Student: What is the target, and where is the binder meant to sit?

Tutor: It is HU, a bacterial DNA-binding protein. The site spans helices, their connecting loop and a neighboring strand.

Student: Here is the target sequence: MNKSELINEVARKTGLSRREAEVGVQTMLDVVSEELSKDGKVTLTGFGTFDVGERKERTGVNPRTGEPIKISATKMPRFKPTRNLRTQVK

And the starting design, a 90-residue minibinder: SEEEEEEREEIRSEILILSGLALGILSAGASEKAFRFAIELMARIVPLLRKLGSPKADEAERVLNEAKSSPEPESEIVEKMKKTFREVIQ

Co-folded model of the target and the binder:
């Protein structure tokens, strides 16, 4: 299921027009994205938490030369599901 | 306490998500269904604002009550609702 198909399902389930569902879903995603850009969290009860995780600096290898290289610490968006959601998948 | 801070974070996140959804829906169009759906979302947001002790709770409730009394989605009340959702997101 892609984003367009998700929007269609939201419109179908709510009775809203596709346009209304589209702008609603997009605005919701935009507020999540903006919160994460501030290092904030979005915690959805019964679903999960969107936050920002950090990958630590580590040593890898240059696949072209085989030499050690330093891989810098990075920040990554992260989703941590709740037990309720994990139970539904199992 | 940590439990109280987690609950407040969940409340803030729910307010943010519901307000983003409602703002997007109303911005796409003010159909009767969109108007009534946004009223339902604001009705969920007002008690959450009160749990946080937000100074925005009283104005949000006044806008909610005015919207509930409105027989149709008139532009003035729709714009008040959008302003309220926008302010709550900030």

How should I read the results?

Tutor: Every structure and binding effect here is inferred by computation, not observed. Each variant is built on the baseline, the best design so far, and compared with it.

Student: What does A28E do, in the binder's first helix?

Tutor: It ranks lower. Alanine nestles against target R19, E20 and V23, whereas the glutamate variant has no reliable predicted pose. A longer, acidic side chain probably crowds this spot and repels E20.

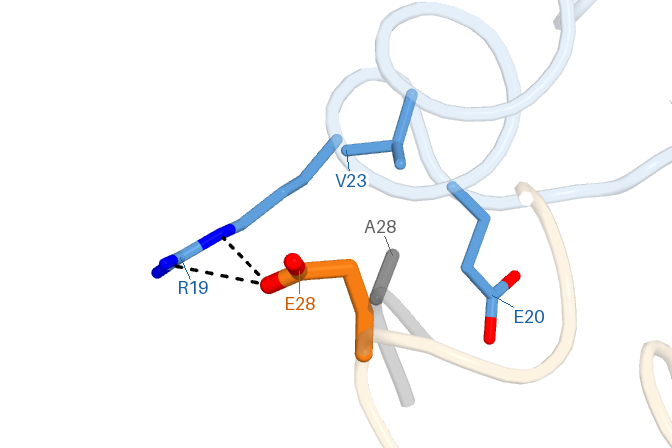
Binder mutation A28E is shown near target R19, E20 and V23, with the old side chain gray, the new one orange and target residues blue. Each close-up shows one of several predicted models, with close polar atoms joined by dashes; a bond that most other predictions lack is treated as absent in the text.

Student: What about L16H in that helix, with G29N in the following loop?

Tutor: The pair ranks far worse. Binder L16 lies against target V31 and E35, while G29 only grazes target E20. After the change, the binder's placement is uncertain. Polar histidine may suit the valine poorly, but either mutation could be responsible.

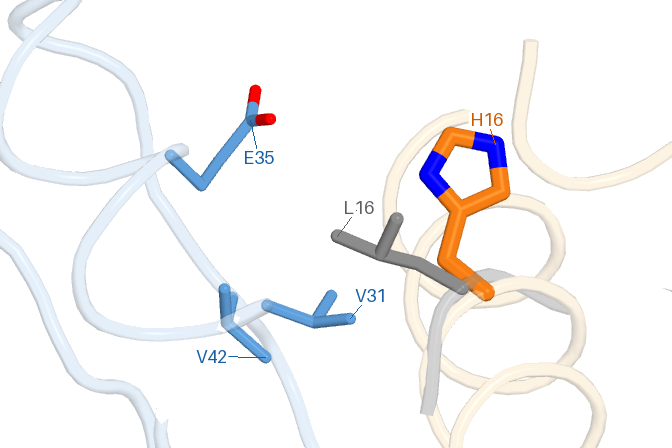
Binder mutation L16H is shown with target V31, E35 and V42.

Student: And F37K, in the second helix?

Tutor: The calculation disfavors it. Phenylalanine rests on target T14, while lysine keeps no consistent contact with the target. The ring likely covers threonine's methyl group better than a flexible, charged chain can.

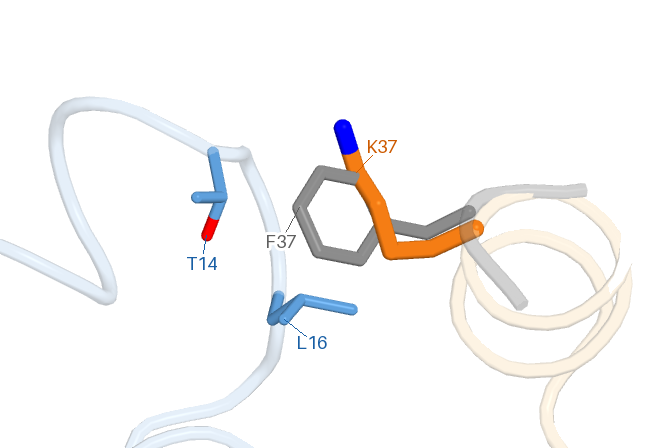
Binder mutation F37K is shown with target T14 and L16.

Student: How does I89E fare, in the fourth helix?

Tutor: It ranks much lower. Isoleucine makes a hydrophobic contact with target V31, and with glutamate no dependable arrangement emerges. Pressing a charge against valine would shed water without supplying a polar partner, a plausible cost.

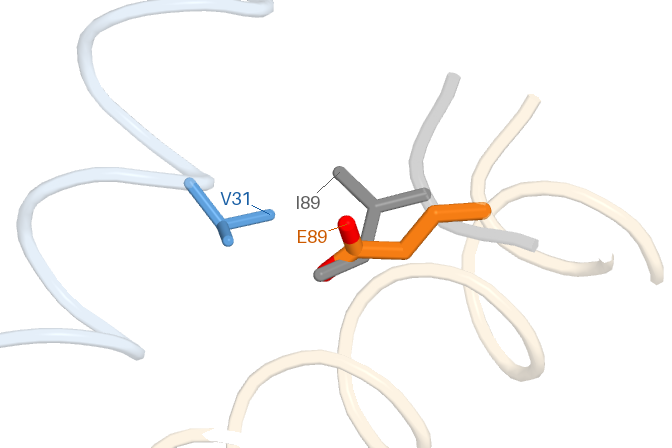
Binder mutation I89E is shown with target V31.

Student: Back in the first helix, what happens with S13Y?

Tutor: It is strongly disfavored by the calculation. Serine fits against target V42 and T43 and hydrogen-bonds to the T43 backbone. The tyrosine variant cannot be placed with confidence. Although tyrosine also has a hydroxyl, its ring probably cannot fit so near the strand.

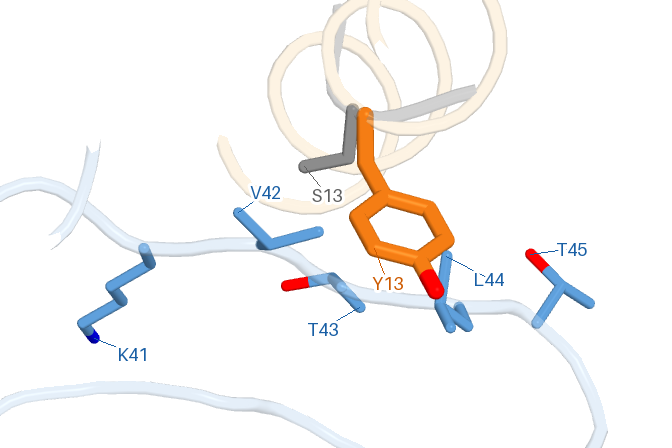
Binder mutation S13Y, laid onto the earlier design's pose, is shown with target K41, V42, T43, L44 and T45.

Student: What about L21M, further along that helix?

Tutor: That variant ranks far lower. Leucine sits on target G24, where the absence of a side chain exposes the helix backbone. Methionine leaves the docking unresolved. It is also nonpolar, so its shape or flexibility may be the issue.

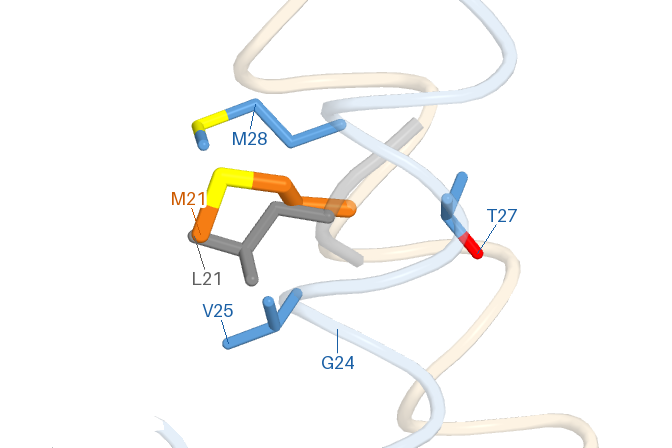
Binder mutation L21M is shown with target G24, V25, T27 and M28.

Student: And L21I?

Tutor: It too ranks much worse. Leucine's contact with target G24 gives way to an uncertain pose. Isoleucine has the same atoms but branches nearer the backbone, which may shift bulk away from where it is useful.

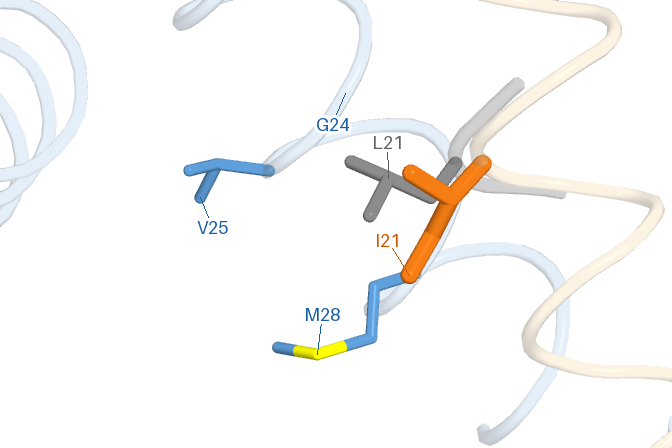
Binder mutation L21I is shown with target G24, V25 and M28.

Student: What does E9I do, early in the first helix?

Tutor: It ranks higher and becomes the baseline. Glutamate lies against target K41, while isoleucine only brushes K41 and T43. These light contacts do not explain the gain, though they suggest that an acid is unnecessary beside this lysine.

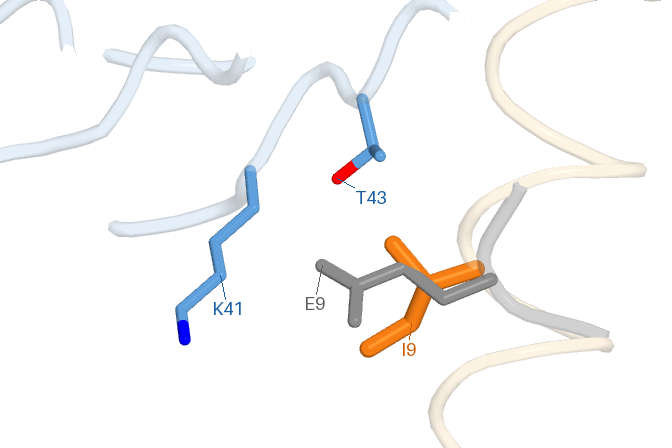
Binder mutation E9I is shown with target K41 and T43.

Student: How does L21I behave with I9 in place?

Tutor: Again it ranks far worse. Leucine still meets target G24 in the baseline, and isoleucine still yields no trustworthy pose. The change at position 9 does not rescue it.

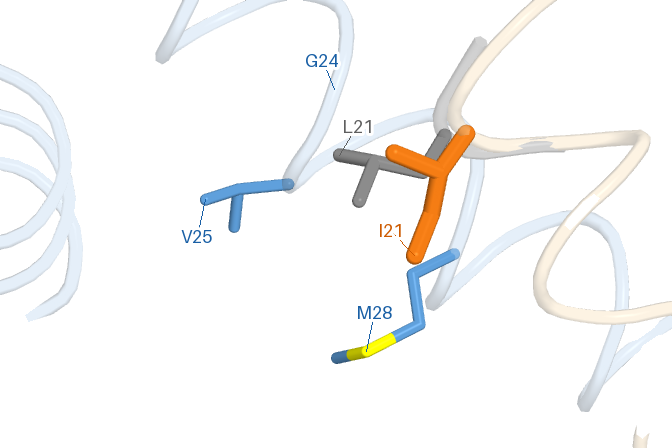
Binder mutation L21I is shown beside target G24, V25 and M28.

Student: What about A28L with K33F, in the first and second helices?

Tutor: Together they are heavily disfavored by the calculation. Binder A28 contacts target R19, E20 and V23, and binder K33 lies on target G15. The variant has no settled placement. Crowding at 28 would also fit the glutamate result, but the effect of K33F cannot be separated out.

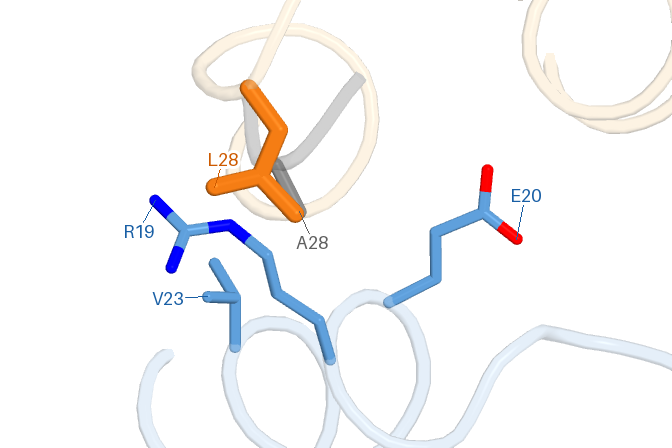
Binder mutation A28L is shown with target R19, E20 and V23.

Student: And G20D, in the first helix?

Tutor: It ranks much lower. The binder's glycine skims target G24, T27, M28 and V31, and aspartate leaves the complex poorly defined. Even light contacts can mark a tight space, and this largely nonpolar one probably accommodates neither added bulk nor charge.

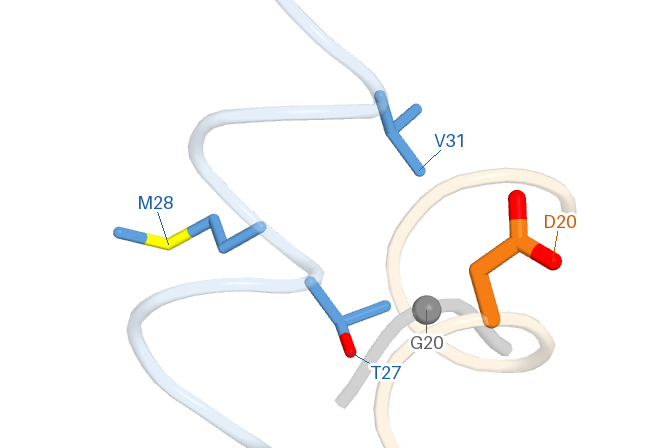
Binder mutation G20D is shown with target T27, M28 and V31.

Student: What happens with I25K, in the same helix?

Tutor: The calculation strongly disfavors it. Isoleucine leans on target L16 and E20, whereas the lysine variant lacks a credible pose. Lysine could in principle pair with E20, but hydrophobic cover for the target's leucine seems to matter more.

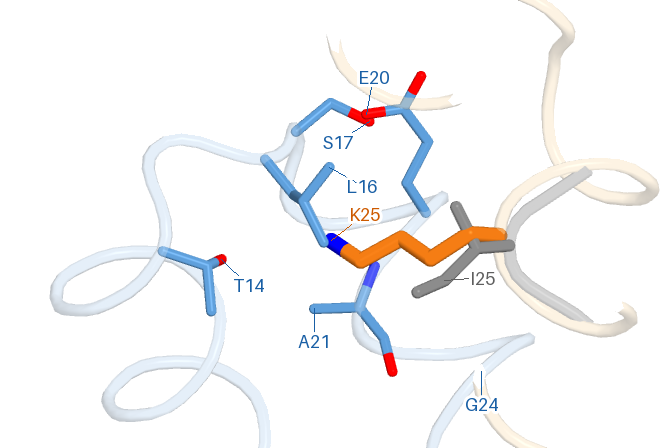
Binder mutation I25K, laid onto the earlier design's pose, is shown with target T14, L16, S17, E20, A21 and G24.

Student: How does L21F fare?

Tutor: It ranks better and joins I9 in the baseline. Where leucine meets only target G24, phenylalanine also reaches target V10, L16 and V25. Its broad, rigid ring appears to lie over the glycine and fill a nonpolar hollow. Given methionine and isoleucine, shape seems to count beyond hydrophobicity alone.

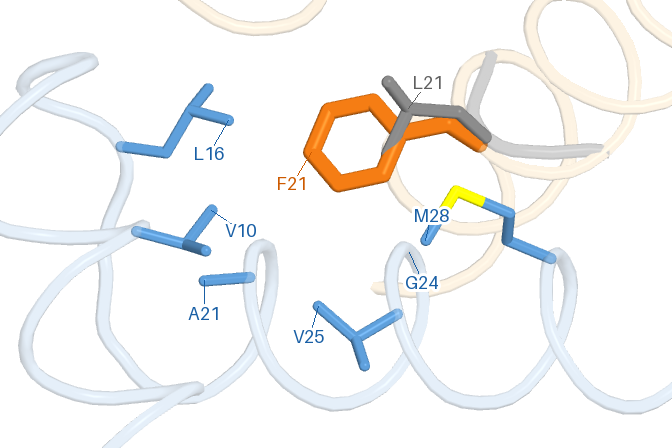
Binder mutation L21F is shown with target V10, L16, A21, G24, V25 and M28.

Student: What about S31K in the loop, with A34L in the second helix?

Tutor: This combination ranks far lower. Binder S31 hydrogen-bonds to target E20 through both backbone and side chain, while A34 lightly touches target L16 and E20. The variant's docking is unreliable. Lysine may disrupt those bonds, or leucine may crowd them, and the pair cannot tell us which.

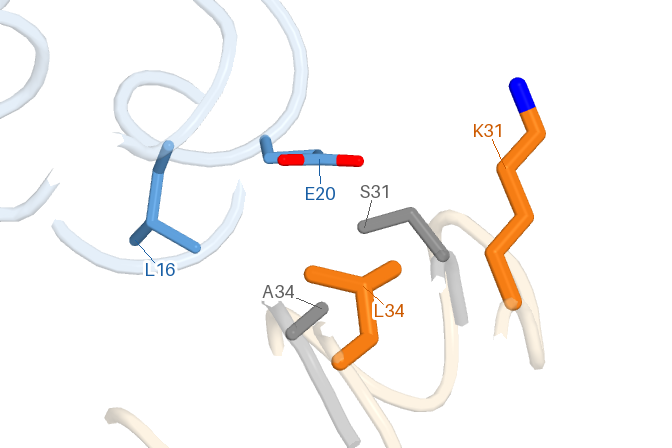
Binder mutations A34L and S31K are shown with target L16 and E20.

Student: And I11L with L18K, both in the first helix?

Tutor: The pair is favored by the calculation, and both carry forward. Neither position keeps a stable target contact, before or after. Elsewhere, binder R12 gains a salt bridge to target E35, and the binder's A28 backbone gains a hydrogen bond to target R19. The helix may settle differently, but neither mutation can take the credit alone.

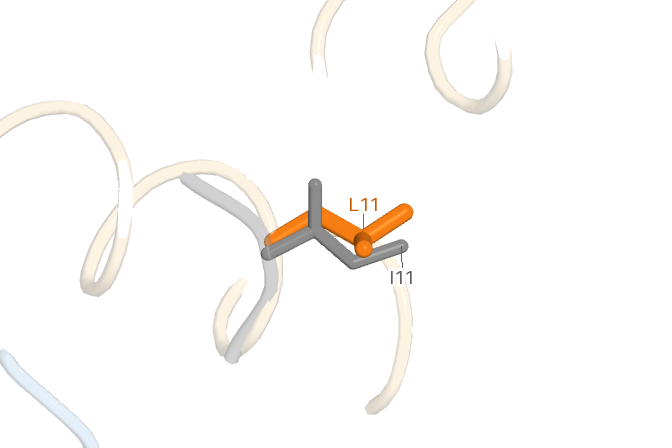
Binder mutation I11L is shown, with no target residue close enough to be drawn.

Student: What does I17D do, midway along that helix?

Tutor: It ranks far worse. Isoleucine fits among target M28, V42 and L44, while aspartate retains only L44. A short, charged side chain likely underfills this hydrophobic patch and is costly to bury.

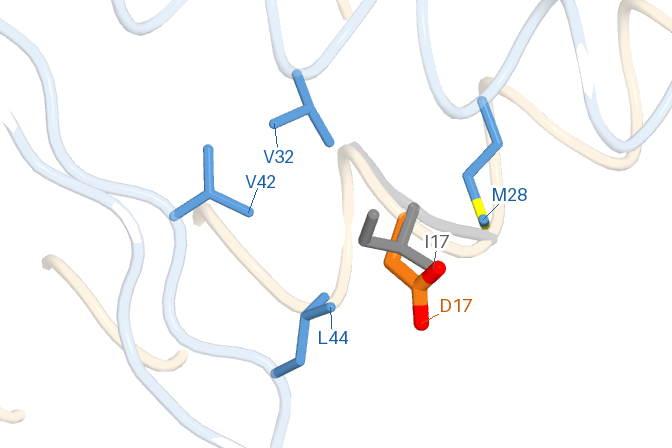
Binder mutation I17D is shown with target M28, V32, V42 and L44.

Student: Which design is best overall?

Tutor: The one combining E9I, I11L, L18K and L21F. It ranks far higher than the start, with a confidently predicted interface: SEEEEEERIELRSEILIKSGFALGILSAGASEKAFRFAIELMARIVPLLRKLGSPKADEAERVLNEAKSSPEPESEIVEKMKKTFREVIQ

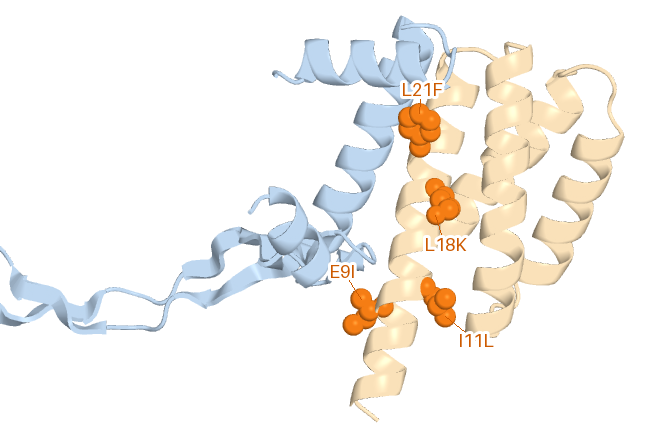
The whole final complex is shown, target pale blue and binder pale orange, with side chains that differ from the start as orange spheres.

Student: So what does this target want from a binder?

Tutor: The predictions favor a hydrophobic core carried by the binder's first helix: I17 against target M28, V42 and L44, aromatic F21 over target G24 and its nonpolar neighbors, and I25 on target L16. Binder F37 and I89 extend that cover to target T14 and V31.

They also favor small side chains where the surfaces approach closely: binder S13, bonded to the target's T43 backbone, along with G20 and A28. Around the edges, the preferred model pairs binder R12 with target E35 and binder S31 with target E20, though neither is tested alone. At binder position 9, isoleucine is preferred to glutamate.

The calculations argue against charges at the hydrophobic contacts, bulk in the tight spots, and treating nonpolar residues as interchangeable, especially at binder position 21.